The site on the DUF7736 domain-containing protein from Candidatus Harrisonbacteria posed a mixed chemical problem. Its largely helical surface set leucines and isoleucines among glutamates and other polar residues, so a binder had to cover nonpolar patches without leaving buried charges unpaired. The binder was a nanobody (VHH), and both chains are numbered sequentially. All structures and binding outcomes were computed, and none was tested by experiment.

Target sequence, possibly one domain of the protein: MEKKKFHCGDILSIITGRLLSPRRMHGVMDLLHFMTGDNGYGRDIPGASEICANHLLRQFPQLSSYEIEIALLELNKTLMSTPSHSEKKDIVVRWLEKQIKIYGAIFLVSQIPEDEWVEENHKRMIAKKK

Starting nanobody: QVQLVESGGGLVQPGGSLRLSCVASGFTLSNYVMNWFRQAPGKEREFVAGVNLDGTITYYADSVKGRFTVSRDDAKNTVYLQMNSLKPEDTGVYYCKRGLVNLRYDLWGQGTQVTVSS

Predicted complex (target, then binder):
């Protein structure tokens, strides 16, 4: 099965819903497109991201760690108390550097099998209509 | 609506046991890491225990290791926290939290009070 390298920040952006990728949205979209094999999720980036996040946490179970959860809560608190955009950017970069030291900078990501993606995306679309 | 509801708290003597439940509604529990946190009076909310998507990996704060057990029953959309050998320092409000995924829509339960007192 096809695999592709992604930055830790790309992975964590999909998992958390916070834009952490050094490539910003380009990194997020690159990862989503790769994992789904197609962009059949339309403009529902949050919905596609939840399916992909679940799959990423299965591929990389070390990212399920409570330490990431605590680190993210602390990051959010710091960002909320920081008025400067440039300071916020620096804080995010340093935070990401700490995660890289623990988990590595580069992850070799597998695509979601096509039949699994089609099924999960269909369930998501049905649940949205309710 | 999406929600988490804790139950099973109460007053118990030191050395006693309690089993907390967290019932999820409006979403499928099996797609998420699930965590327990607690908040003692005058302190910040702290991590207690967590369980990964399929229940194969569990995590515990050092202060509760060997005494608490987290588990999940995805068929019942429920997470449990079995608390044994309770101590006065375990007193606090216990919260169930849906983990990591989609932090923009962070989801906490309302909490259940646990009081450990002679």
């Amino acid at each position: 099965m096809e695999k592709k390298k992604f930055h830790c920040g790309d992975i964590l952006s999909i998992i958390t819903g916070r834009l952490l990728s050094p490539r910003r949205m380009h990194g997020v979209m690159d990862l989503l497109h790769f994992m789904t094999g197609d962009n059949g999720y339309g403009r529902d980036i949050p919905g596609a991201s939840e399916i992909c996040a679940n799959h990423l946490l299965r591929q990389f179970p070390q990212l399920s760690s409570y330490e990431i959860e605590i680190a993210l809560l602390e990051l959010n608190k710091t960002l909320m108390s920081t008025p400067s955009h440039s300071e916020k950017k620096d804080i995010v970069v340093r935070w990401l550097e700490k995660q890289i030291k623990i988990y590595g900078a580069i992850f070799l990501v597998s695509q979601i099998p096509e039949d699994e993606w089609v099924e999960e995306n269909h369930k998501r679309m049905i649940a949205k209509k309710k | 609506q999406v929600q988490l509801v804790e139950s099973g708290g109460g007053l118990v003597q030191p050395g006693g046991s309690l089993r907390l439940s967290c019932v999820a509604s409006g979403f499928t529990l099996s797609n998420y890491v699930m965590n327990w946190f607690r908040q003692a009076p005058g302190k910040e909310r702290e991590f207690v225990a967590g369980v990964n998507l399929d229940g194969t990996i569990t995590y515990y704060a050092d202060s509760v290791k060997g005494r608490f057990t987290v588990s999940r029953d995805d068929a019942k959309n429920t997470v449990y926290l079995q608390m044994n050998s309770l101590k006065p320092e375990d007193t606090g409000v216990y919260y169930c939290k849906r983990g990591l995924v989609n932090l923009r829509y962070d989801l906490w339960g309302q909490g259940t009070q646990v009081t450990v007192s002679s």

## Step 1: CDR1 and CDR3

Together, N31G, V33I, L100F and R104W were predicted to weaken binding greatly. In the starting design, V33 and L100 lay against target S64, and the L100 backbone hydrogen-bonded to target E69. The mutant could not be placed reliably on the target, and no single mutation could be blamed.

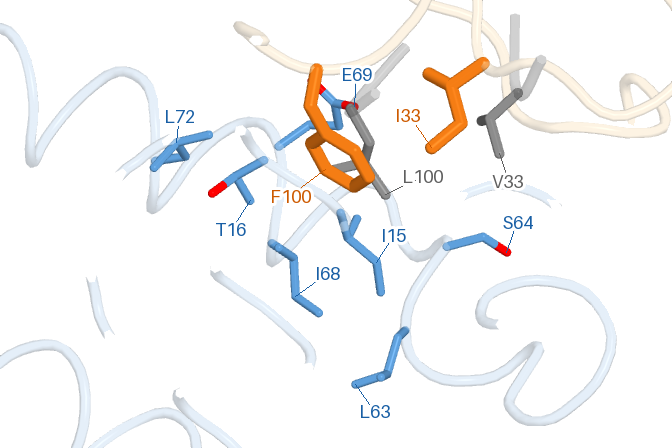
L100F and V33I are shown near target I15, S64, E69 and L72, with old side chains gray, new ones orange and target residues blue. Only one of the repeated predictions is pictured each time, with dashes for its possible hydrogen bonds; the text goes by what most predictions agree on, which may be fewer bonds.

## Step 2: Position 97

K97S sharply reduced predicted binding. K97 in CDR3 had formed a salt bridge with target E69, which serine was probably too short to reach. No dependable binding orientation emerged, and the starting nanobody remained the working design.

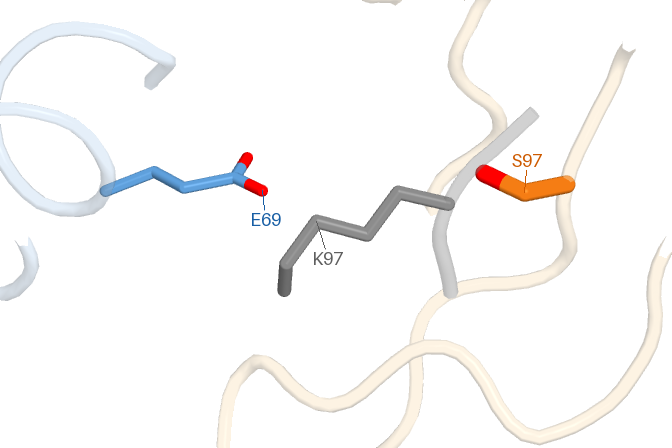
K97S is shown beside target E69.

## Step 3: All three CDRs

Predicted binding was improved by N35Y, Y59Q, V101I and L103H. Whereas N35 had only grazed target E69, Y35 packed against target Y66 and E69 and hydrogen-bonded to the backbone of target S64 and S65. Q59 retained the tyrosine's contacts with target S65 and Y66, adding hydrogen bonds to the target's E67 and Y66 backbone.

Residue 101 moved from target E50 and A53 to target I15 and L57, a more hydrophobic setting. H103 gave up the leucine's contacts with target T16 and L72 almost entirely. All four mutations entered the working design, although their contributions were not separated here.

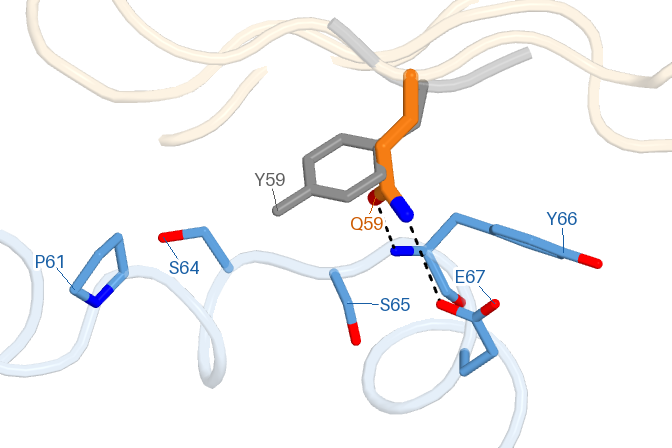
Y59Q is shown with target S64, S65, Y66 and E67.

## Step 4: Position 100

On its own, L100F was predicted to be damaging. L100 had rested against target E69, L72 and L73. The larger ring reached target I15, T16 and I68 but left L73, while binder I101 lost target I15 and binder Q59 lost its bond to target E67. Phenylalanine may have competed with its neighbor for space, and leucine was retained.

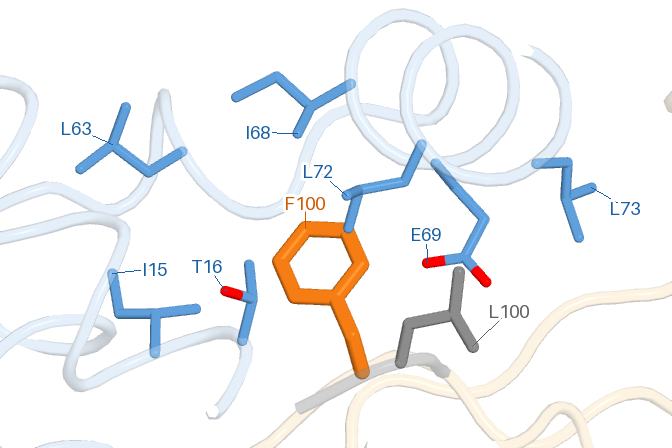
L100F is shown among target I15, T16, I68, E69, L72 and L73.

## Step 5: Position 32

Y32R was predicted to strengthen binding. Tyrosine had scarcely met target E50, whereas arginine formed a salt bridge with it, the likely source of the gain. Elsewhere, I101 gained a backbone hydrogen bond to target E69 and N102 settled against target L57, though hydrogen bonds to target N54 and I15 disappeared. R32 was carried forward.

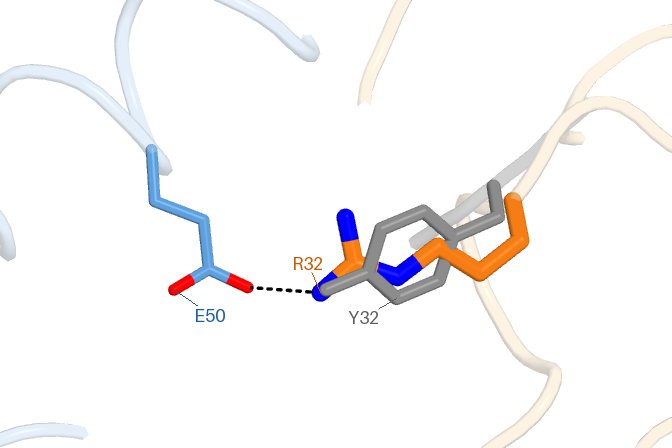
Y32R is shown next to target E50.

## Step 6: CDR1 and CDR3

The combination of N31D, V33P, I101L and R104K was predicted to be severely damaging. I101 had nestled against target I15, I68 and L72, with backbone hydrogen bonds to target T16 and E69, but L101 only brushed the surface. D31 hydrogen-bonded to target N54, P33 stayed on target S64, and K104 had no stable partner. The nanobody shifted, losing the R32 salt bridge and the packing of L100 on target L72 and L73. The set was discarded without the cause being isolated.

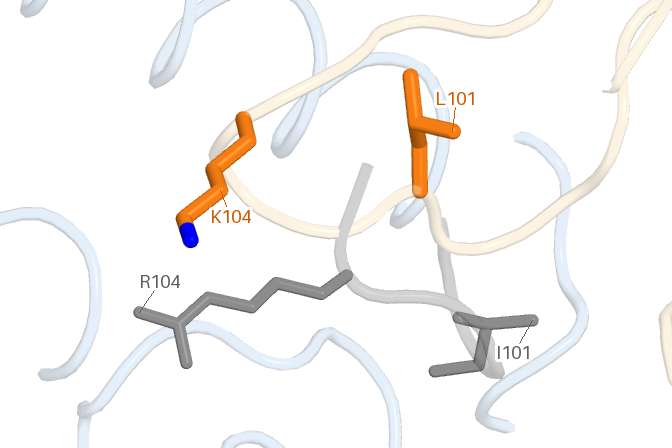
I101L and R104K are shown with the old binder overlaid on the new pose and no target residue near enough to draw.

## Step 7: CDR1 and CDR3

With V33I, M34I, L100T and I101L, predicted binding was greatly reduced. T100 added a hydrogen bond to target E69 but gave up target L72 and L73, while L101 lost target L72 and both backbone hydrogen bonds. I33 still met target S64, and residue 34 remained without a steady contact. Poorer hydrophobic coverage may have outweighed new hydrogen bonds from N102 to target I15 and N54. None of the four was kept.

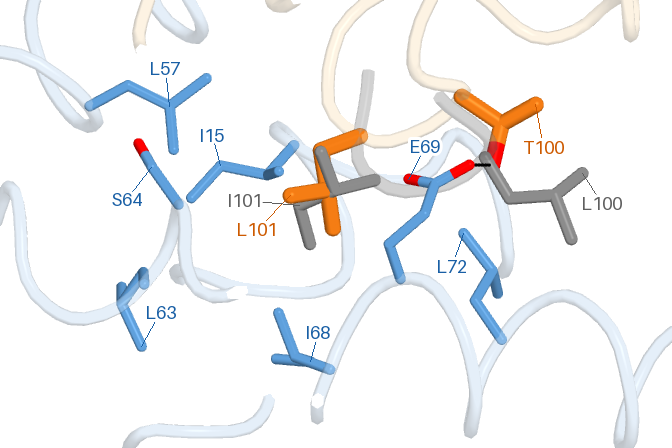
I101L and L100T are shown with target I15, S64, I68, E69 and L72.

## Step 8: Position 101

I101T was predicted to weaken binding and was not adopted. Threonine is branched like isoleucine but smaller and polar, and it left target I15, I68 and L72 for a glancing contact with target T16. Binder L100 and N102 also lost hydrophobic contacts, suggesting that isoleucine anchored this stretch of CDR3.

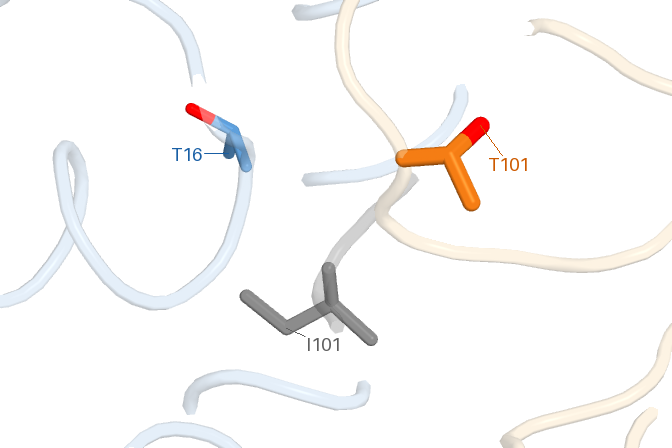
I101T is shown near target T16, with the old binder overlaid on the new pose.

## Step 9: All three CDRs

R32V, V33I, L53I and N102L jointly reduced predicted binding by a wide margin. V32 could not maintain the salt bridge to target E50, and residues 53 and 102 both lost their packing on target L57. I33 remained against target S64. New hydrogen bonds from binder N31 and R104 apparently did not compensate, and the working design stood.

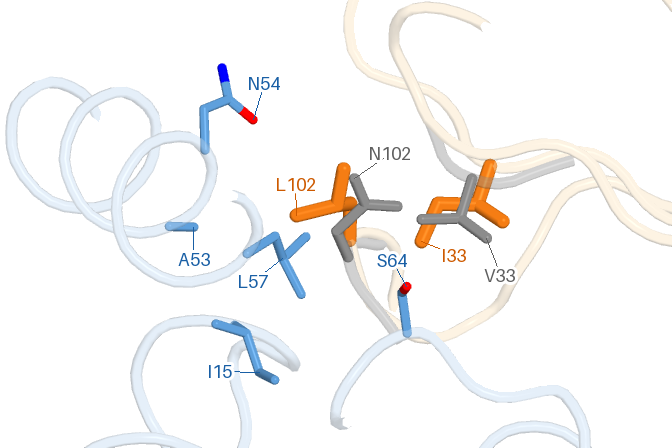
N102L and V33I are shown with target I15, A53, N54, L57 and S64.

## Step 10: Position 53

L53Y was predicted to be highly damaging and was dropped. Leucine had lain against target N54 and L57, while tyrosine met target L57 and R58 and hydrogen-bonded to the latter's backbone. These contacts did not explain so large a loss.

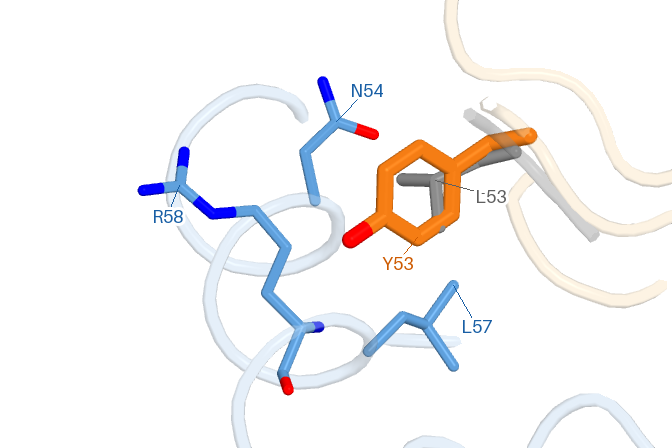
L53Y is shown beside target N54, L57 and R58.

## Step 11: Position 97

Predicted binding was essentially unchanged by K97Y. Lysine's salt bridge to target E69 and contact with target L73 gave way to hydrogen bonding and packing on that glutamate. A positive charge therefore seemed dispensable if the side chain still engaged target E69. The working design kept K97.

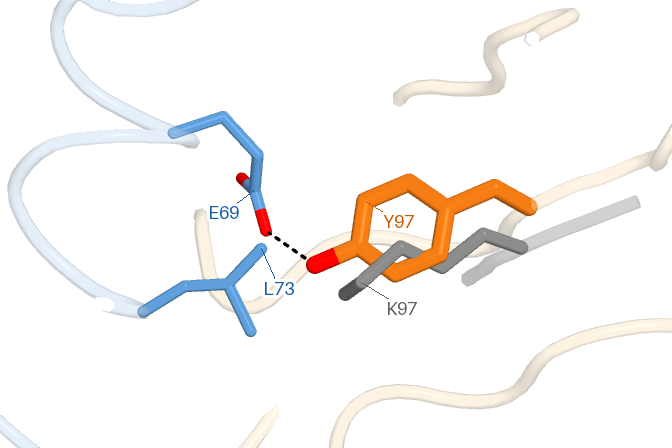
K97Y is shown with target E69 and L73.

## Step 12: Position 53

L53M reduced predicted binding, so leucine stayed. Both side chains touched target N54 and L57, leaving no explanation in the contacts, although the more flexible methionine may have been costlier to hold in place.

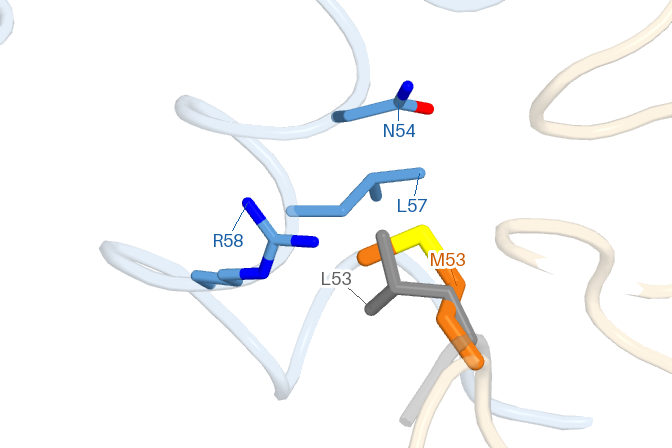
L53M is shown near target N54, L57 and R58.

## Step 13: Position 35

The reversion Y35N was predicted to weaken binding substantially. Asparagine lost the hydrogen bond to the target S64 backbone and the packing on target Y66 and E69, and binder L53 slipped off target N54. This isolated one mutation from step 3 and suggested that tyrosine's reach and ring surface mattered. Y35 was retained.

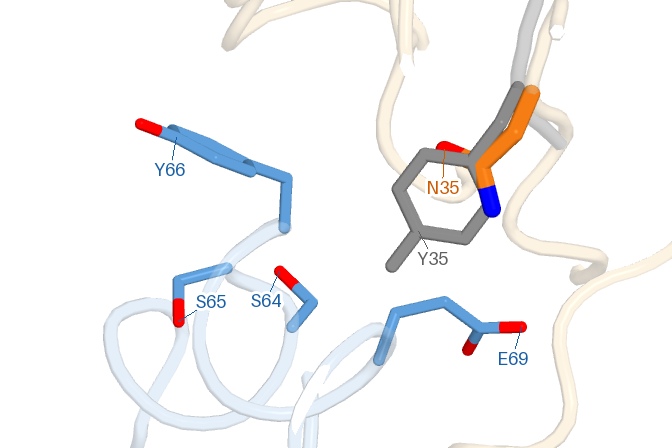
Y35N is shown with target S64, S65, Y66 and E69.

## Step 14: Position 97

K97H was predicted to be advantageous and joined the working design. Histidine replaced the salt bridge to target E69 with a hydrogen bond and packing. Binder D106 picked up target L73, while Q59 lost its packing on target Y66. Tyrosine had engaged the glutamate similarly, so the smaller ring may simply have fitted better.

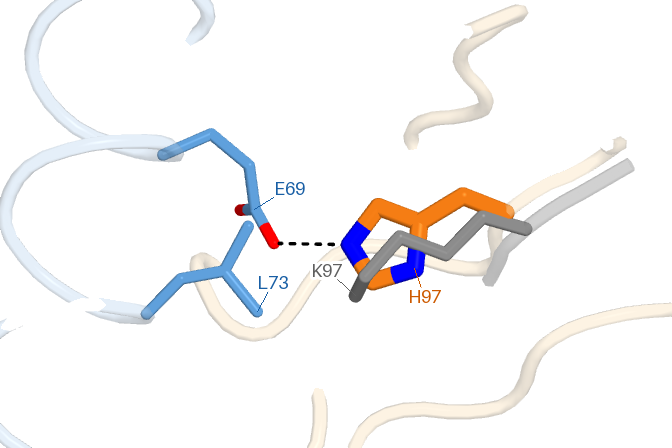
K97H is shown beside target E69 and L73.

## Step 15: Position 100

Predicted binding was reduced by L100N, which was not kept. Asparagine added hydrogen bonds to target E69 and N76 and still touched target L72, but lost target L73. The new bonds probably did not repay the cost of stripping water from an amide beside these leucines.

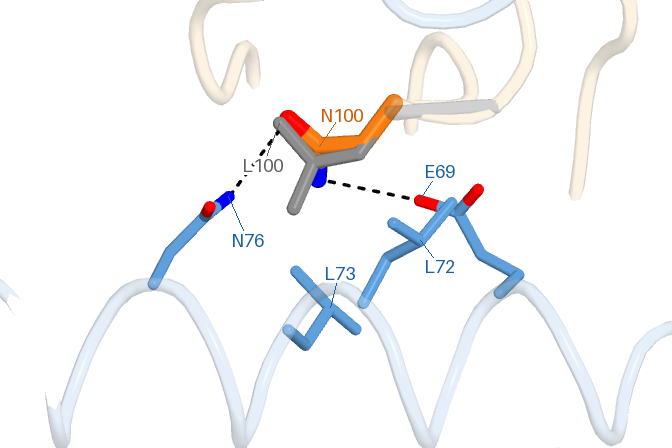
L100N is shown among target E69, L72, L73 and N76.

## The resulting design

The best design came from step 14 and carried Y32R, N35Y, Y59Q, K97H, V101I and L103H. Its predicted binding was greatly improved over the start, and its interface was modelled with confidence.

Final nanobody: QVQLVESGGGLVQPGGSLRLSCVASGFTLSNRVMYWFRQAPGKEREFVAGVNLDGTITQYADSVKGRFTVSRDDAKNTVYLQMNSLKPEDTGVYYCHRGLINHRYDLWGQGTQVTVSS

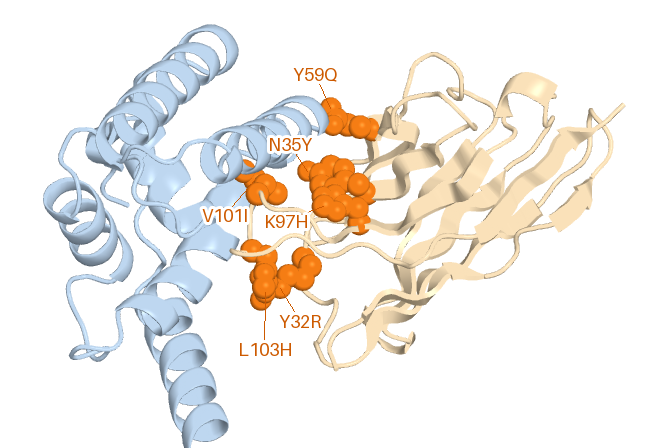
The whole final complex is shown with the target pale blue, the binder pale orange and side chains that differ from the start as orange spheres.

## What the predictions favored

On the polar part of the site, the predictions favored arginine at binder position 32 to pair with target E50, and tyrosine at 35 to span the target's S64 backbone, Y66 and E69. Position 97 called for a side chain able to bond with target E69, with histidine ahead of lysine and tyrosine.

On the nonpolar part, they favored branched aliphatic residues: L53 against target L57 and neighboring N54, L100 against target L72 and L73, and I101 against target I15, L63, I68 and L72. Framework F37, F47 and W108 also contacted the target, but neither these nor Q59 and H103 were tested individually.

The predictions disfavored short side chains at 35 and 97, polar replacements at 100 and 101, aromatic rings at 53 and 100, and methionine at 53. Extra hydrogen bonds were no reliable substitute for well-fitted hydrophobic packing.